Side-chain swaps in a minibinder against a cupin domain

The starting design was an 83-residue minibinder that laid its fifth strand alongside a strand of the target, a cupin type-2 domain-containing protein from Pseudomonadota, and rested its helix on the adjoining surface. All structures and binding outcomes described here were computed, and none was measured experimentally.

Target sequence: MKTAQFEAIRLVLPANTEIPAHQVPGNITLHCLEGEVELDIAPTRIRLKADQWTYLDGGASHGVRAIVDTALLLTIFLDGRGASNSNL

Starting design: MNLKRVEVRREGELRRLGPGVYSLPVEFVVEDASGREYILEATLYLNNGIVIPSVPSNLDLTPSDMRFIFRVAKRTIIERVRQ

Computed backbone of the complex, before any changes:
């Protein structure tokens, strides 16, 4: 049996913090624990409210904007791919 | 949780939001290791080949559970757009 490995990072973003579009190698989840963010995956913009999550595969480029004070949980899957310290 | 089954129970209206951009409301049925079933109402987005689920969760889903749901989500919306 193979156990999945991942790295989880809790991020605190004050309201109106913007992280410009970037890529994280590999697959990730973004889970909004508190607050609300807008994800910019051009041309689509998606809102994540508290208790919503999404999954981005294959290094999908995304930007993040905190609409209010927000806590996010970023999980990076390490199944043969290197983790990076990039922001969301 | 440790999901052993993920299925789409119901699909709503596929909407085209722009060139290569779609949304699809769905209901997932997920089954935990003890056989208990739960309903998750979600919206799936397809953006130029990239699938982005927007899933509310009041369940203790692990990252592996979320990946499982994502795989089913991806297949569902891609197949729906191709029809």
């Amino acid at each position: 049996m193979k156990t999945a490995q991942f790295e989880a990072i809790r991020l605190v973003l004050p309201a109106n913090t913007e992280i410009p579009a970037h890529q994280v190698p590999g697959n990730i989840t973004l889970h909004c624990l508190e607050g609300e963010v807008e994800l910019d995956i051009a041309p689509t913009r998606i809102r994540l409210k508290a208790d919503q999550w999404t999954y981005l595969d294959g290094g999908a480029s995304h930007g993040v904007r905190a609409i209010v004070d927000t806590a996010l949980l970023l999980t990076i899957f390490l199944d043969g791919r290197g983790a990076s310290n990039s922001n969301l | 949780m440790n999901l052993k089954r993920v299925e789409v129970r119901r699909e709503g209206e596929l909407r085209r939001l722009g060139p290569g951009v779609y949304s699809l409301p769905v209901e997932f049925v997920v089954e935990d290791a003890s056989g208990r079933e739960y309903i998750l109402e979600a919206t799936l987005y397809l953006n130029n080949g990239i699938v982005i689920p927007s899933v509310p969760s009041n369940l203790d889903l692990t990252p592996s559970d979320m990946r499982f749901i994502f795989r089913v989500a991806k297949r569902t919306i891609i197949e729906r757009v191709r029809q």

Binder V55 paired its backbone with target W53, and binder I52 lay against target I41, I46 and L56. The helix covered target W53, Y55 and F77, with binder R67 and K74 forming salt bridges to target D79 and D57, respectively. Each mutant of the binder was made from, and compared with, the best design so far.

P53L+S54N+R71E was predicted to strengthen binding and was carried forward. Binder L53 paired its backbone with target Y55, plausibly because leucine has the amide hydrogen that proline lacks. Binder N54 gained a hydrogen bond to target T54, and binder V51 paired with target D57, although binder S57 lost its pairing with target D51. Position 71 made no lasting contact before or after. No single swap could be credited.

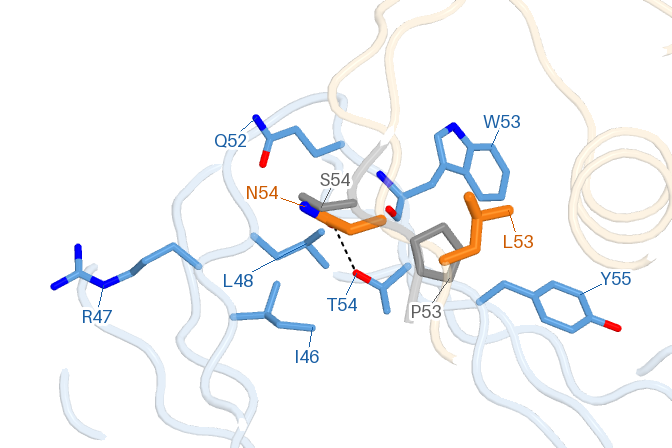
P53L+S54N near target W53, T54 and Y55, with old side chains gray, new ones orange and target residues blue. These views use one predicted model apiece and draw its polar contacts as dashes; the description keeps to bonds found in a majority of the models.

With N54F+F70Y, computed binding went up, and both swaps were kept. Binder F54 traded the hydrogen bond to target T54 for packing against target I46, L48 and Q52, a largely nonpolar patch suited to a ring. On the helix, Y70 preserved the packing on target Y55 and D57 and added a hydrogen bond to the latter. Either swap, or both, may have helped.

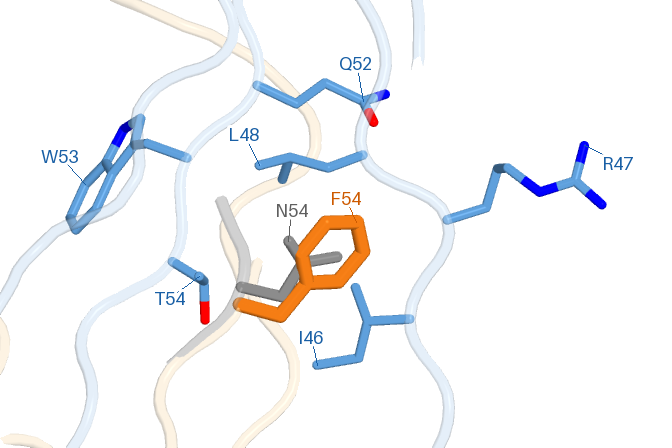
N54F beside target I46, L48, Q52 and T54.

N47R+R67A was predicted to weaken binding greatly and was dropped. In the binder's fourth strand, R47 bonded to the backbone of target I41, A42 and S61, where asparagine had reached only A42. Binder A67 still touched target Y55 and F77 but lost the salt bridge to target D79, a plausible cost that this pair did not isolate.

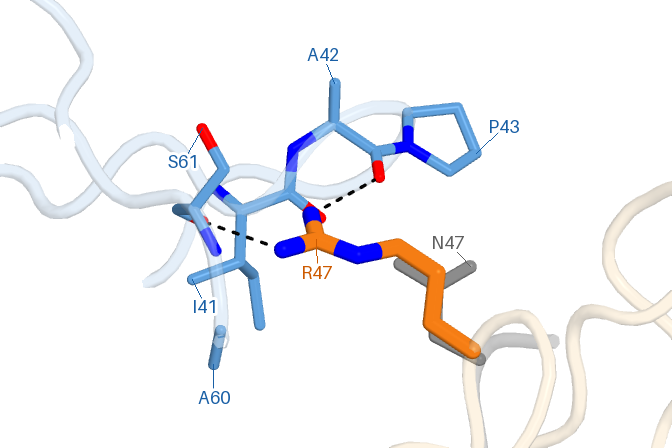
N47R beside target I41, A42 and S61.

Y70M left predicted binding essentially unchanged and was not adopted. Methionine lay against target Y55 and D57 without tyrosine's hydrogen bond, suggesting that this bond was dispensable.

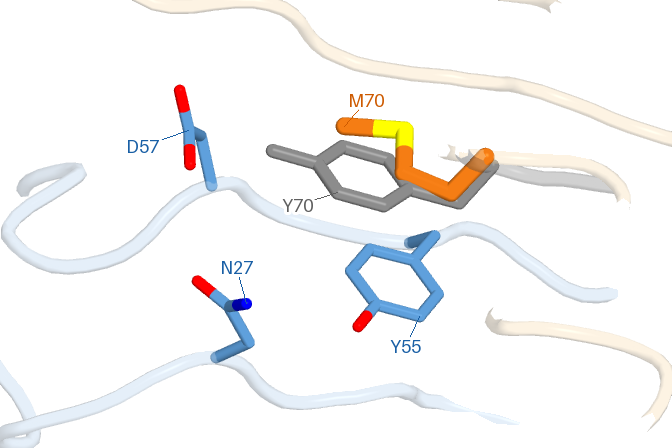
Y70M beside target Y55 and D57.

Y70H reduced predicted binding, so tyrosine stayed. Histidine touched target Y55 and hydrogen-bonded to target D57 but no longer packed against it. Binder V51 also lost its backbone pairing with that aspartate, so the cost may have come through a loosened strand.

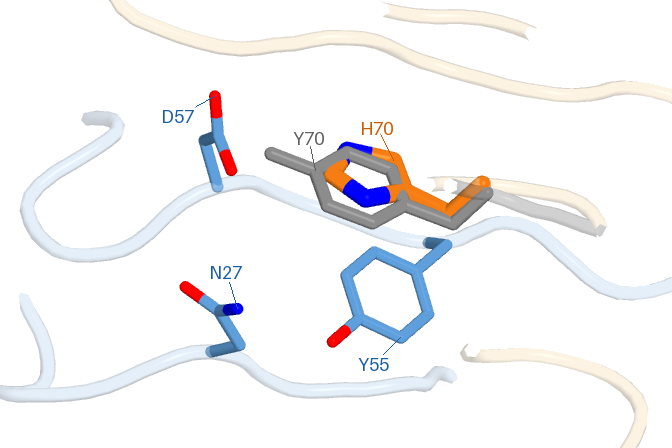
Y70H beside target Y55 and D57.

N58D was predicted to destabilize the complex severely and was discarded. The asparagine, in a binder loop, had rested against target D51, whereas aspartate hardly reached it. Because the two side chains are similar in size, repulsion between negative charges was the likely cause.

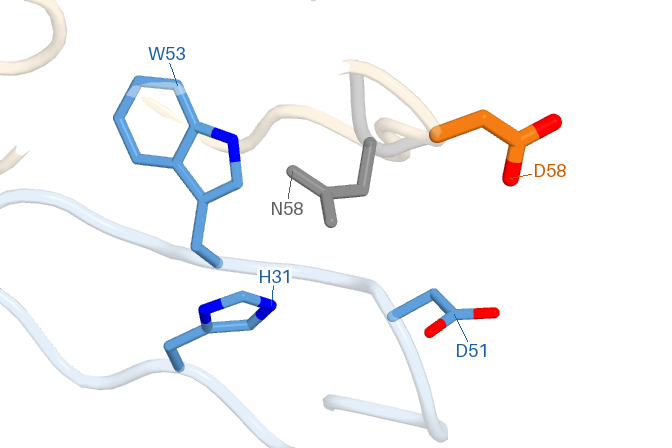
N58D near target H31, D51 and W53.

V55W made the design far less likely to bind, by the model, and was rejected. Tryptophan kept valine's backbone pairing and packing with target W53, but other contacts disappeared, including binder L53 with target Y55 and binder Y45 with target T44. The bulky ring may have disturbed how the strand was seated.

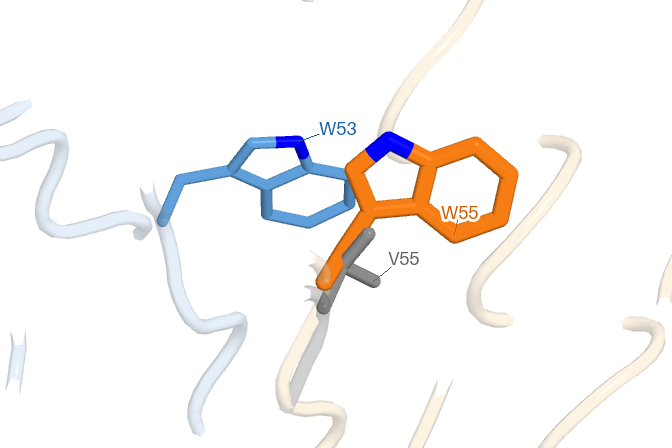
V55W beside target W53.

With L53Q, computed binding went down sharply, and leucine was retained. Leucine had covered target W53 and Y55 and paired with the Y55 backbone. The binder now shifted, its glutamine meeting target I46 and the backbone of target R47, and binder V51 parted from target D57. A nonpolar side chain here probably helped hold the strands in register.

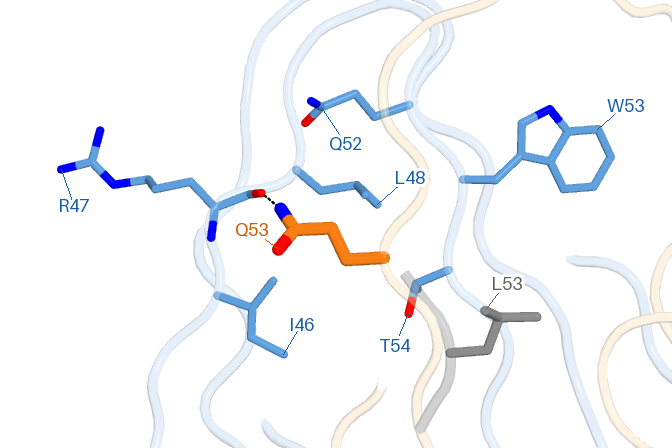
L53Q near target I46, R47 and W53, with the old binder laid onto the new pose.

Y45G+L53V+V55Y greatly reduced predicted binding and was set aside. Binder Y45 had covered target T44 and I46, while binder L53 and V55 had anchored the paired strand. The mutant could not be placed reliably on the target, so there were no new contacts to explain the loss.

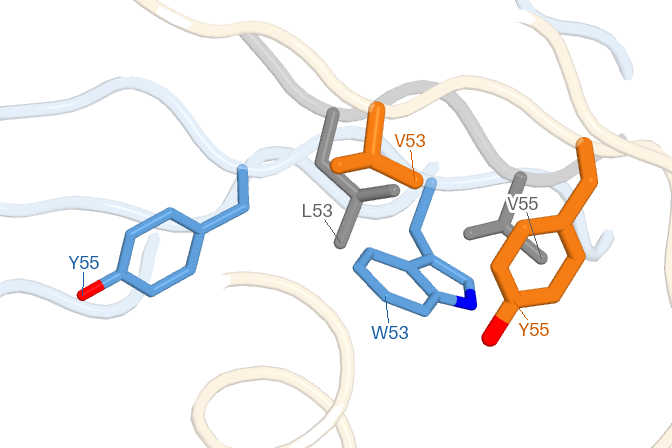
L53V+V55Y with target W53 and Y55.

N47M+I52Q was predicted to weaken binding substantially and was not kept. Binder M47 lost asparagine's hydrogen bond to the backbone of target A42. Binder Q52 bonded to the backbone of target R47 instead of packing on target I41 and L56. A polar contact and a nonpolar one had each lost a suitable partner, and either could have mattered.

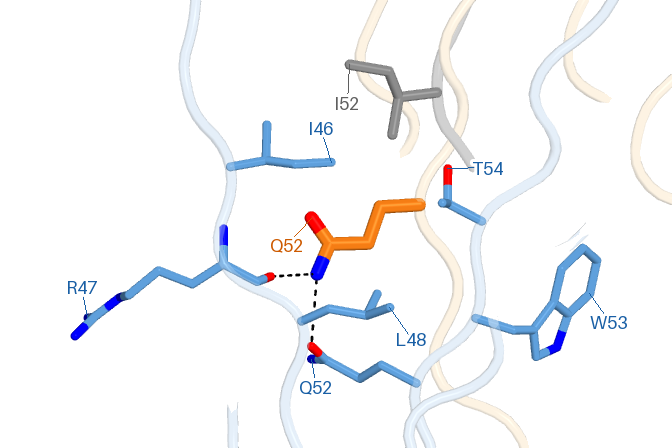
I52Q near target I46, R47 and L48, with the old binder laid onto the new pose.

R67L lowered computed binding steeply, so arginine remained. Leucine still lay against target Y55 and F77 but could not form the salt bridge to target D79. Together with the earlier mutant containing R67A, this suggested that packing alone could not replace the charge pair.

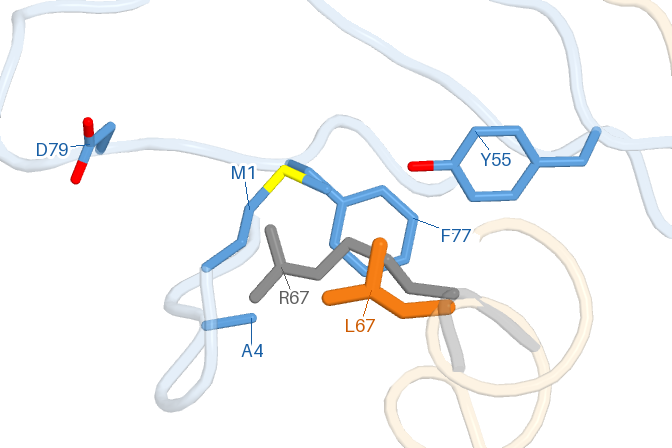
R67L beside target Y55, F77 and D79.

I50K was predicted to stabilize the complex and was carried forward. In the binder's fifth strand, isoleucine had touched only target A60. Lysine extended along the target loop at D57, G59 and A60 and hydrogen-bonded to the backbone of target G58. Its long chain and charged tip probably suited this loop, with its aspartate and accessible backbone.

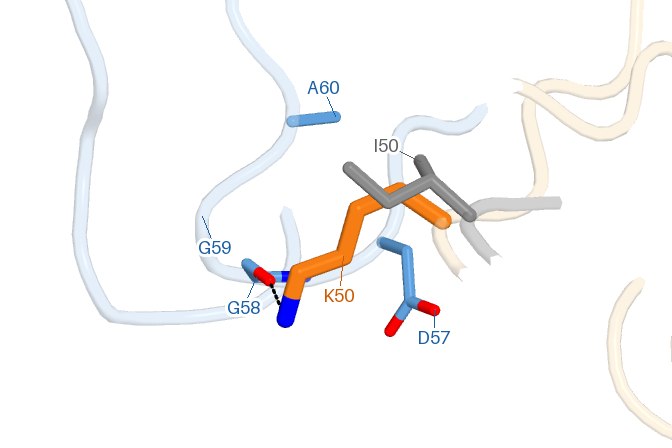
I50K beside target D57, G58, G59 and A60.

L17D+I39V+Y70M made no appreciable difference to predicted binding and was not adopted. Binder position 17 only grazed target P43 and T44 with either residue, and position 39 had no stable contact. Binder M70 again gave up the hydrogen bond to target D57 while packing against it and target Y55.

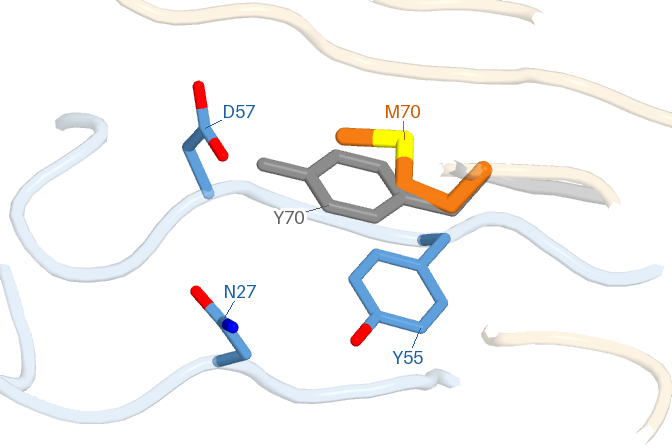
Y70M near target N27, Y55 and D57.

After S64D, computed binding stayed about level, and serine was kept. On the binder helix, aspartate packed against target T3 and A4 and bonded to the backbone of A4, which serine had only brushed. These added contacts near the target's N terminus brought no evident benefit.

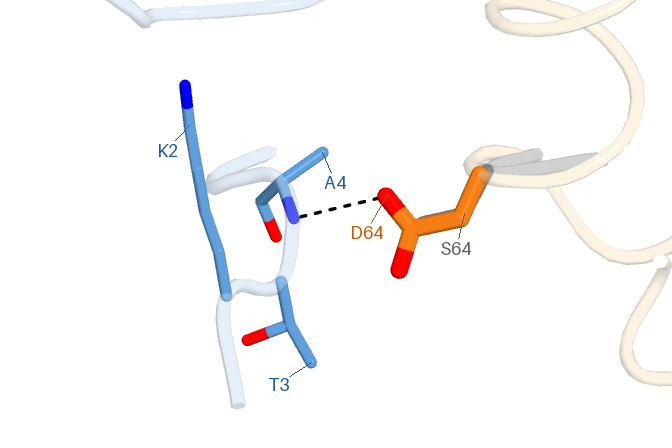
S64D beside target K2, T3 and A4.

P63I was predicted neither to strengthen nor to weaken binding, and proline stayed. Both side chains sat against target F6, T75 and F77, suggesting that this helix position needed nonpolar contact more than proline's particular ring.

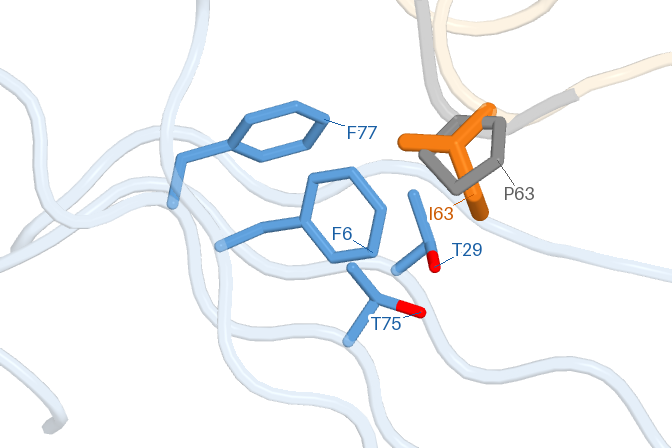
P63I beside target F6, T75 and F77.

F54L+S57Q+Y70K reduced predicted binding and was dropped. Binder L54 reached only target I46, whereas phenylalanine had also covered target L48, Q52 and T54. Binder position 57 remained marginal, and binder K70 replaced a hydrogen bond to target D57 with a salt bridge. The lost packing was a plausible cause, though the swaps were not separated.

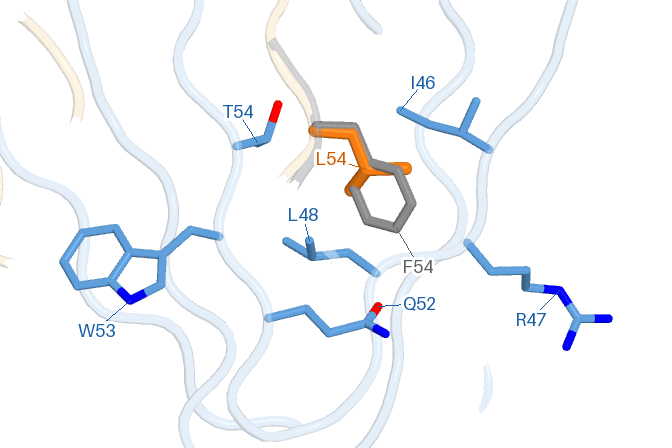
F54L beside target I46, L48, Q52 and T54.

F54H left computed binding much as it was and was not taken up. Histidine packed against target I46 and T54, lost target L48, and hydrogen-bonded to target Q52. A flat ring of either kind therefore seemed to suit the site.

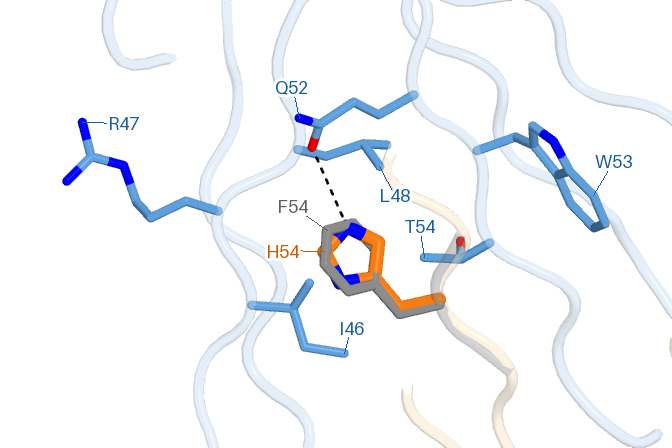
F54H beside target I46, Q52 and T54.

With L17N+S64N, predicted binding was about the same, and neither swap was kept. Binder N17 lost leucine's faint contact with target P43 and T44, while binder N64 only skimmed target T3, F6 and F77. Both positions appeared peripheral.

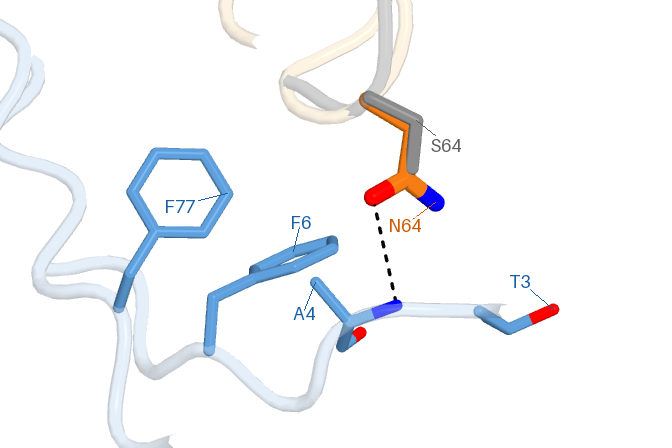
S64N near target T3, A4, F6 and F77.

The best design overall carried I50K+P53L+S54F+F70Y+R71E relative to the start. Its predicted binding was greatly improved, and its interface was modelled with confidence.

Final design: MNLKRVEVRREGELRRLGPGVYSLPVEFVVEDASGREYILEATLYLNNGKVILFVPSNLDLTPSDMRFIYEVAKRTIIERVRQ

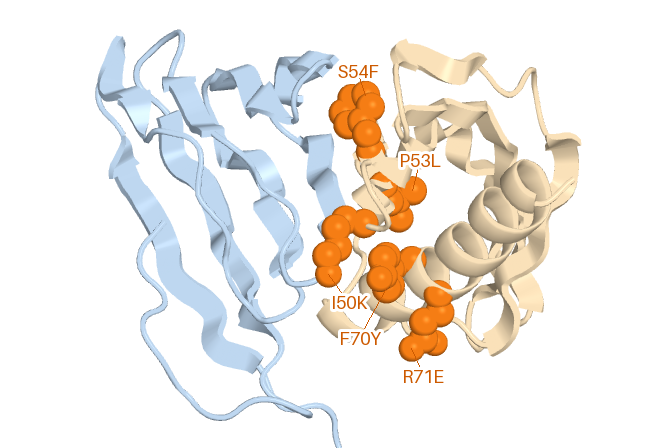
The final complex, with the target pale blue, the binder pale orange and side chains that differ from the start as orange spheres.

Against this target, the predictions favored a binder strand whose positions 51, 53 and 55 paired with the backbone of target D57, Y55 and W53. Along that strand they favored lysine at 50, aliphatic residues at 52 and 53, a ring such as phenylalanine or histidine at 54, and compact valine at 55. Binder Y45 and N47 supplied neighboring packing and hydrogen bonds, although neither they nor binder I52 were changed alone.

On the helix, the predictions favored a nonpolar residue at 63, arginine at 67 opposite target D79, and tyrosine or methionine at 70 against target Y55. Binder L61, M66 and I69 around target W53, and the salt bridge from binder K74, persisted but were never varied. The modelled features to avoid were a polar residue at binder position 53, a bulky ring at 55, a negative charge at 58 beside target D51, loss of the positive charge at 67, and histidine at 70.